# Fitting a nanobody to the growth inhibitor PemK

How does a binder cover greasy side chains that lie among charged ones? That is the problem at this site on PemK, a growth inhibitor from Alphaproteobacteria, where valines, leucines and a phenylalanine sit beside arginines and acids. Burying carbon pays, but taking water away from a polar group has a cost.

The target sequence: MPLPAPRPGLVIGYEFLYREDAAAGRENAARPHPCAIVLVVGDHPGERVSVVAISHSPPAASAAHDYMRLTAADARQMGLDSGDHWVNLRDINSFDWPGYDLKPIAPGRSYVFGRMGRTAFERLVAALRARRGLKVLDRR

The starting nanobody: EVQLVESGGGVVQPGGSLRLSCVASRITVSTLGMAWYRQTPGNQRDWLATIEFLGSTYYADSVKGRFTVSRDNAKNTVYLQMNSLRPEDTALYYCRDLYFDYWGQGTLVTVSS

Structure prediction before any mutation:
Amino acid sequence: MPLPAPRPGLVIGYEFLYREDAAAGRENAARPHPCAIVLVVGDHPGERVSVVAISHSPPAASAAHDYMRLTAADARQMGLDSGDHWVNLRDINSFDWPGYDLKPIAPGRSYVFGRMGRTAFERLVAALRARRGLKVLDRR
Amino acid sequence: EVQLVESGGGVVQPGGSLRLSCVASRITVSTLGMAWYRQTPGNQRDWLATIEFLGSTYYADSVKGRFTVSRDNAKNTVYLQMNSLRPEDTALYYCRDLYFDYWGQGTLVTVSS
């Protein structure tokens, strides 16, 4: 499978590690998630990339401020299924591209779901900029 | 549509300083992240510096300690302050919008005695 060039807004299959997993001593995620690239620094090869995870799981009401809901139109544009989608605003995984945890979205398939539209990406960036308590986890 | 316009290039002696400017239209430099590159004839563009949406800055080893990227959100402008310039810094300098991959036309910097 050819590796994609990393770009802000690209949505990839990635074995994302949450802060709770890291605190429990876990080095690997249980499974890949759709993850949006929010930052790419440097030149090929070995760009430094930062991603946030997207999941179907709605947050508890007490944690709603830690997530950004995607609209159905946003999800379709980025190649996600028809379910509900939430972007985790608490945790960032940062790694040197392509990283150890980049995975095809299905066996024999691309690494890429699609790309966030400008409006969705700008909303995500604004939400991340407004965060207090954002955690960056350095991955291999 | 997005336009990026670089300025501030010129001829300077070794050891000198220049400040480059990149004025953006139709995007907000604080939102999408911005980067500086340079190119010599016959070579690919080389990444130099990035300022990202949280305000953090990153530098290529070849310019770290000599170049500083910054932004002025009110003017929608990104700067590259270049100090201790060397002949090998002679190049066409570009700014780049990291989301849409728009490039400016470039501004020429020549470092010679």
């Amino acid at each position: 499978m050819p590796l994609p060039a990393p770009r802000p807004g690209l949505v990839i299959g990635y074995e994302f590690l949450y802060r709770e997993d890291a605190a429990a001593g876990r080095e690997n995620a249980a499974r890949p998630h759709p993850c949006a690239i929010v930052l790419v620094v440097g030149d090929h090869p070995g760009e430094r990339v930062s991603v946030v995870a997207i999941s179907h799981s709605p947050p508890a009401a007490s944690a709603a401020h830690d997530y950004m809901r995607l609209t159905a139109a946003d999800a379709r544009q980025m190649g996600l299924d028809s379910g509900d989608h939430w972007v985790n605003l608490r945790d960032i995984n940062s790694f040197d591209w392509p990283g150890y945890d980049l995975k095809p979205i299905a066996p024999g398939r691309s690494y890429v779901f699609g790309r966030m539209g400008r409006t969705a990406f700008e909303r995500l960036v604004a939400a991340l900029r407004a965060r207090r308590g954002l955690k960056v986890l350095d991955r291999r | 549509e997005v336009q990026l316009v670089e300025s501030g290039g010129g001829v300077v002696q070794p050891g000198g300083s220049l400040r480059l400017s990149c004025v953006a239209s139709r995007i907000t430099v604080s939102t999408l992240g911005m980067a500086w590159y340079r190119q010599t004839p016959g070579n690919q563009r080389d990444w130099l510096a990035t300022i990202e949406f949280l305000g953090s800055t990153y530098y290529a080893d070849s310019v770290k300690g000599r170049f500083t990227v910054s932004r002025d959100n009110a003017k929608n402008t990104v700067y590259l302050q270049m100090n201790s310039l060397r002949p090998e810094d002679t190049a066409l300098y570009y700014c780049r919008d990291l989301y849409f991959d728009y490039w400016g036309q470039g501004t020429l910097v020549t470092v010679s005695s």

Numbering runs sequentially along each chain and follows no antibody scheme. Every structure and outcome here is computed, and none is measured. Each design is built on the current lead and compared with it.

## 1. Y58F

The binder's Tyr58, in CDR2, rests on the target's Val41. Is Y58F predicted to be beneficial, detrimental or neutral?

Neutral. Phe58 keeps the contact, which suggests that the hydroxyl adds little. The starting design remains the current lead.

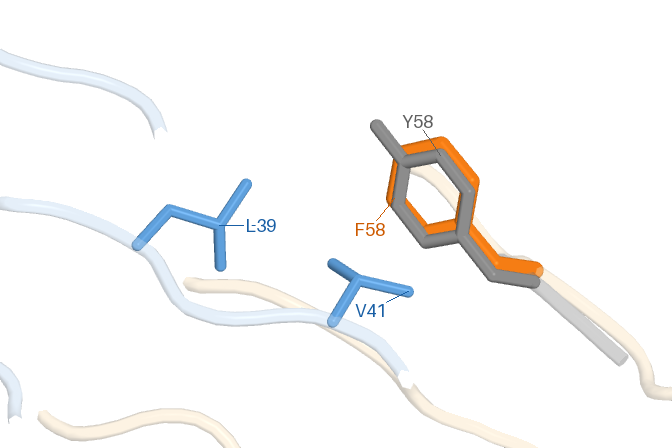
Y58F beside the target's Leu39 and Val41, with the old side chain gray, the new one orange and target residues blue. Only one of the repeated predictions is pictured each time, with dashes for its possible hydrogen bonds; the discussion ignores those that don't recur across predictions.

## 2. L54A

Leu54 in CDR2 lies against Arg129 on a target helix. In which direction does L54A push predicted binding?

Downward. No reliable binding arrangement emerges, so there are no new contacts to read. Alanine may be too short to cover the arginine's carbon stem. We keep leucine.

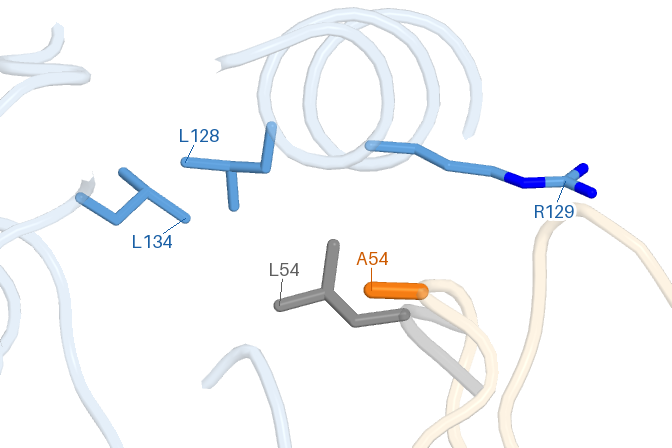
L54A with the target's Leu128, Arg129 and Leu134.

## 3. E52F

Glu52 in CDR2 touches Leu39 on a target strand. What is the expected affinity change for E52F?

A large decrease, and the complex cannot be modelled with confidence. A ring might seem a natural partner for leucine, but its bulk or the loss of the acid may disturb the loop. Glutamate stays.

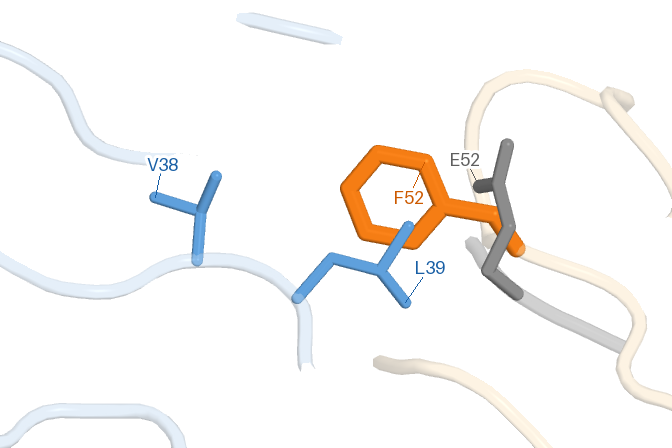
E52F with the target's Val38 and Leu39.

## 4. Y99F

Tyr99 in CDR3 sits among the target's Pro8, Arg115, Arg118 and Phe121, and hydrogen-bonds to the backbone of Met116. How would we characterise the predicted effect of Y99F?

Favourable: binding improves. Phe99 gives up the Met116 bond but keeps the packing and its own backbone hydrogen bond to Arg115. Perhaps the hydroxyl costs more to bury than its bond repays. This design becomes the current lead.

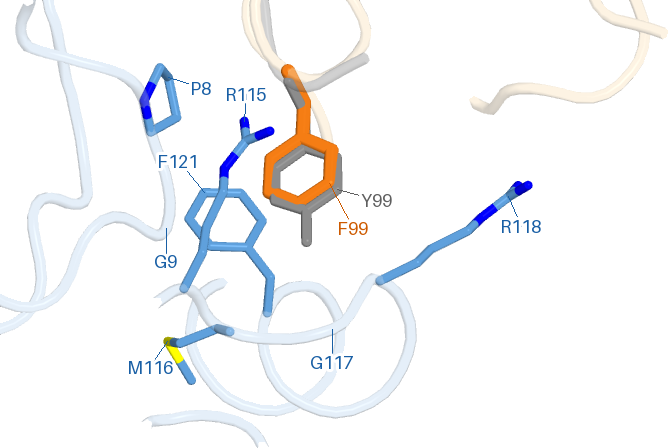
Y99F amid the target's Pro8, Gly9, Arg115, Met116, Gly117, Arg118 and Phe121.

## 5. S30E/F99L

Ser30 in CDR1 makes a backbone hydrogen bond to the target's Arg129, while Phe99 occupies the site we just met. Would S30E/F99L strengthen the modelled grip?

No, it weakens it. Glu30 adds a salt bridge to Arg129, but Leu99 retains only the target's Phe121. The binder shifts: its Leu32 and Leu54 find new contacts, while its Phe53 leaves the target's Val38 and Val125 and its Arg26 loses a backbone bond to Arg118. Losing the ring may unseat it, though we cannot separate the mutations. Neither is kept.

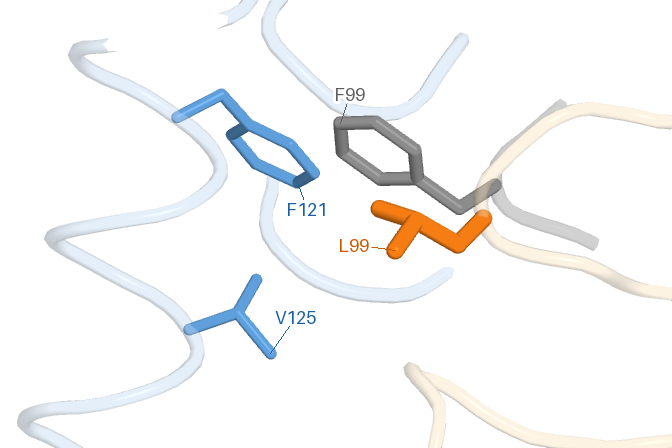
F99L near the target's Phe121 and Val125, with the old binder laid onto the new pose.

## 6. T31I/F53V

Thr31 in CDR1 only grazes the target's Glu122, Val125 and Arg129. Phe53 in CDR2 nestles against the target's Val38, Val125, Leu128 and Arg129. Should we expect T31I/F53V to help, harm or do nothing?

Harm. Ile31 meets Glu122, but Val53 packs only against Val125, while keeping a backbone bond to Arg129. The binder's Phe99 also loses its packing against Arg115. Valine probably underfills the ring's place, although either mutation could contribute. The current lead stands.

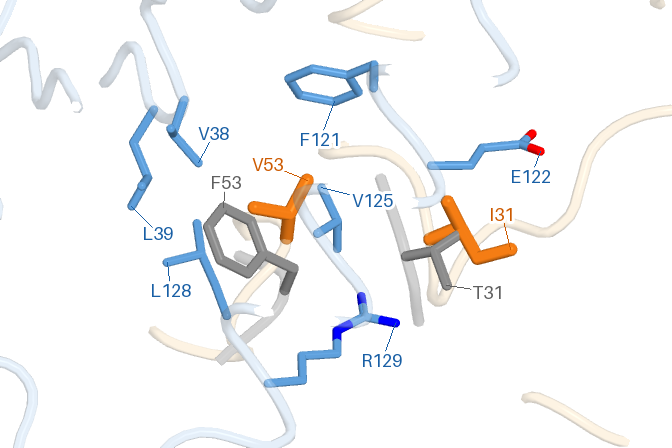
T31I/F53V with the target's Val38, Leu39, Phe121, Glu122, Val125, Leu128 and Arg129.

## 7. L54S/F100H

Leu54 leans on the target's Arg129, and Phe100 in CDR3 on its Arg118. Which way does L54S/F100H move predicted binding?

Sharply downward, leaving no trustworthy model of the complex. Both mutations put polar groups where hydrophobic ones cover an arginine. The result echoes L54A, but histidine's share is unknown. Both are dropped.

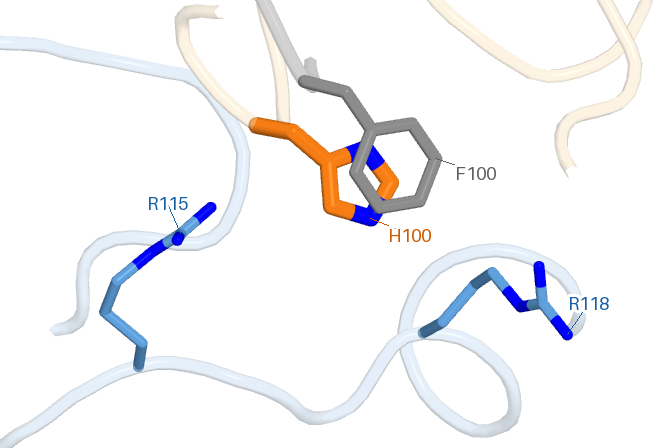
F100H with the target's Arg115 and Arg118.

## 8. T31L

Thr31 still makes only glancing contact with the target helix at Glu122, Val125 and Arg129. What affinity change do we expect from T31L?

An increase. Leu31 settles onto Glu122, Val125 and Ala126, probably because its longer hydrophobic side chain spans a gap that threonine leaves. The target's Arg129 gains a hydrogen bond from the binder's Ser30 and loses one from the backbone of Phe53. This is now the current lead.

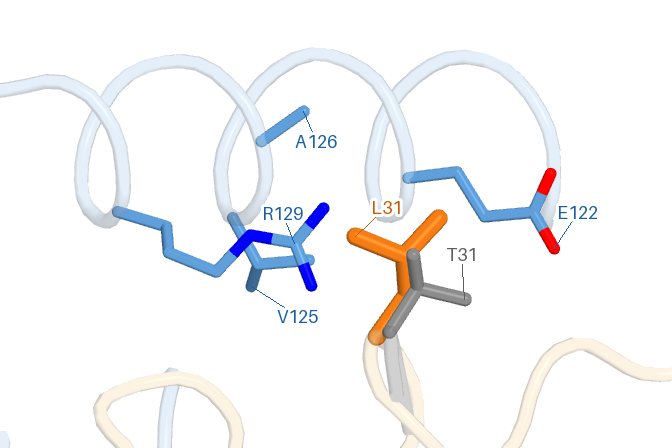
T31L with the target's Glu122, Val125, Ala126 and Arg129.

## 9. F100Y

Phe100 lies on the target's Arg118. How does F100Y affect modelled binding?

Unfavourably: binding suffers. Tyr100 still covers Arg118, and its hydroxyl finds no partner on the target. At the other end of the site, Arg129 trades a bond with the binder's Ser30 backbone for one with its Phe53 backbone. These contacts do not clearly explain the loss. Phenylalanine stays.

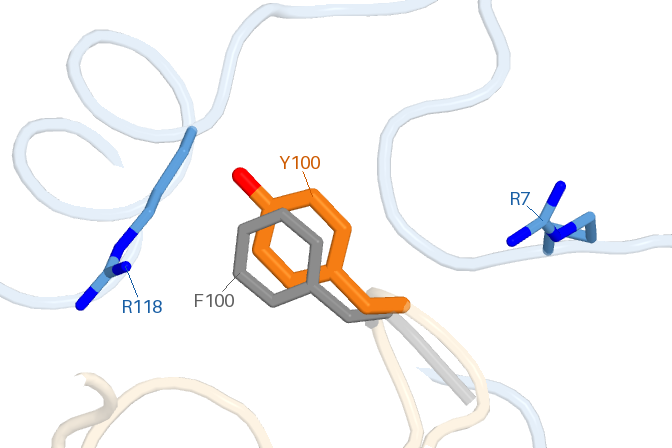
F100Y with the target's Arg7 and Arg118.

## 10. F53L

Phe53 now contacts the target's Val38, Val125 and Leu128. Would F53L tighten the predicted grip?

No, it weakens it greatly, and no dependable pose is found. Leucine is hydrophobic too, so this patch seems to need the size or flat shape of the ring. The mutation is discarded.

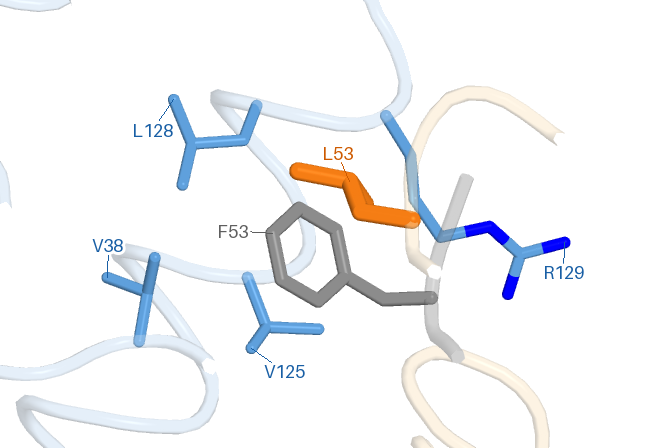
F53L with the target's Val38, Val125, Leu128 and Arg129.

## 11. E52M

Glu52 still touches the target's Leu39. Is E52M expected to be beneficial, detrimental or neutral?

Strongly detrimental. Met52 keeps that contact, yet the binder's Leu31 comes away from the target's Glu122, Val125 and Ala126. As with phenylalanine, a larger, uncharged residue here may upset how the neighbouring loops sit. The current lead is unchanged.

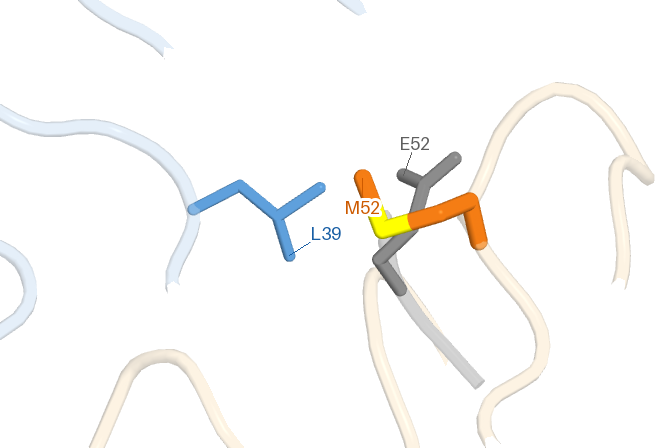
E52M beside the target's Leu39.

## 12. E52D

Consider the same Glu52, against the target's Leu39. In which direction does E52D push computed binding?

Upward. Asp52 holds on to Leu39, and the binder's Tyr58 now reaches it too. A shorter side chain may make room, which fits the losses with methionine and phenylalanine. No salt bridge to the target appears, so the role of the charge remains uncertain. This design becomes the current lead.

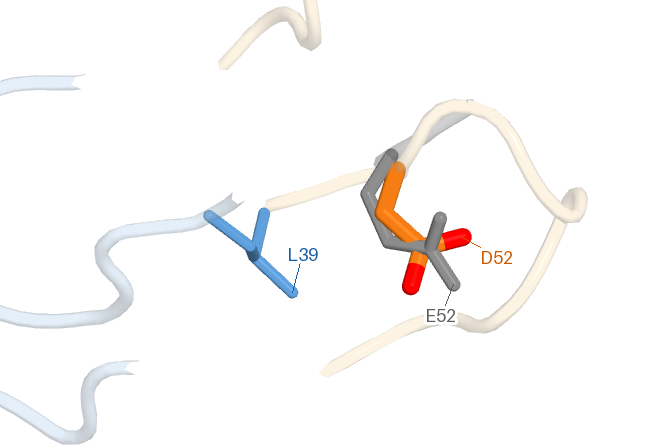
E52D beside the target's Leu39.

## 13. F53Y

Phe53 remains against the target's Val38, Val125 and Leu128. What is the expected affinity change for F53Y?

A large decrease. Tyr53 touches the same residues, so the contacts alone do not explain it. Plausibly, the hydroxyl is crowded or left without a partner on this greasy patch. We retain phenylalanine.

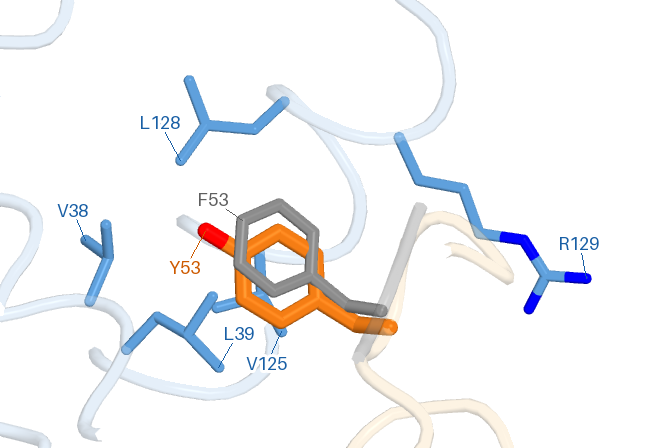
F53Y with the target's Val38, Leu39, Val125, Leu128 and Arg129.

## 14. F100L/D101Y

In CDR3, Phe100 rests on the target's Arg118, and Asp101 forms a salt bridge with its Arg7. How would we describe the predicted effect of F100L/D101Y?

Favourable: binding improves. Leu100 keeps Arg118 and adds a backbone hydrogen bond to Arg7, while Tyr101 lies against Arg7 and Pro8. The binder's Phe99 gains the target's Gly117, and its Leu31 exchanges Glu122 for Arg129. Its Arg71 no longer sits close to Arg129, though its Asp46 approaches the target's like-charged Asp43.

Broader packing may outweigh an exposed salt bridge, but neither mutation can take the credit alone. Both enter the current lead.

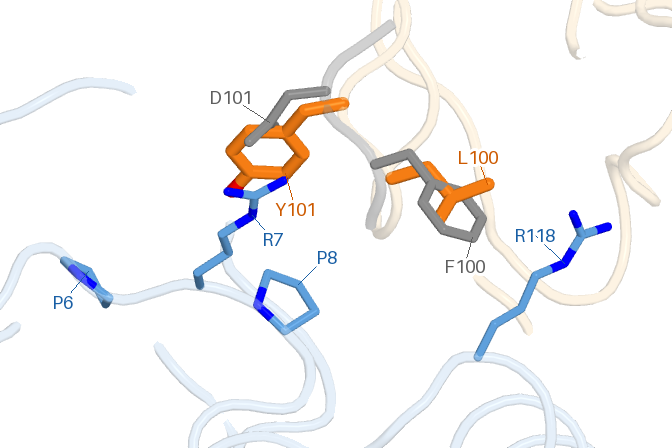
F100L/D101Y with the target's Pro6, Arg7, Pro8 and Arg118.

## 15. Y58F

Tyr58 now touches both Leu39 and Val41 on the target. Would Y58F strengthen the modelled grip in this setting?

No, binding stays roughly where it was. Phe58 keeps both contacts, so the hydroxyl again seems dispensable. The current lead keeps tyrosine.

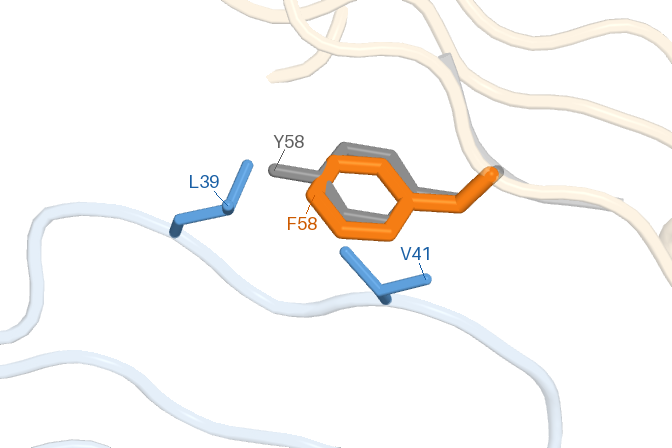
Y58F with the target's Leu39 and Val41.

## What this target asks of a binder

The best design carries T31L/E52D/Y99F/F100L/D101Y. It is predicted to bind far better than the start, with a confidently modelled interface.

Its sequence: EVQLVESGGGVVQPGGSLRLSCVASRITVSLLGMAWYRQTPGNQRDWLATIDFLGSTYYADSVKGRFTVSRDNAKNTVYLQMNSLRPEDTALYYCRDLFLYYWGQGTLVTVSS

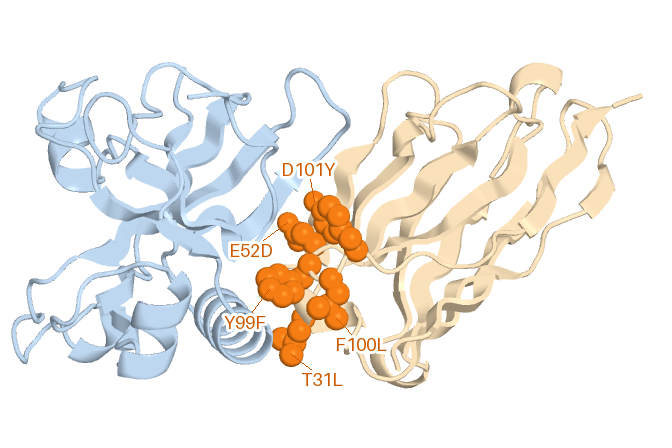
The final complex, with the target pale blue, the binder pale orange and side chains that differ from the start as orange spheres.

The predictions favour phenylalanine at two binder positions: 53, against the target's Val38, Val125 and Leu128, and 99, between its Pro8, Arg115, Arg118 and Phe121. They favour leucines at 31 and 54 to cover the helix around Val125 and Arg129, and a short aspartate at 52 beside Leu39. Either tyrosine or phenylalanine serves at 58. The binder's Leu100 and Tyr101 are favoured as a pair, covering the target's Arg118, Arg7 and Pro8. Framework Trp47, never varied, adds contact with the target's Val41, Gly42 and Asp43.

The predictions argue against hydroxyls on the rings at binder positions 53, 99 and 100, smaller side chains at 53 and 54, and large hydrophobic ones at 52. Even among so many arginines, they tend to favour well-fitted packing over a salt bridge.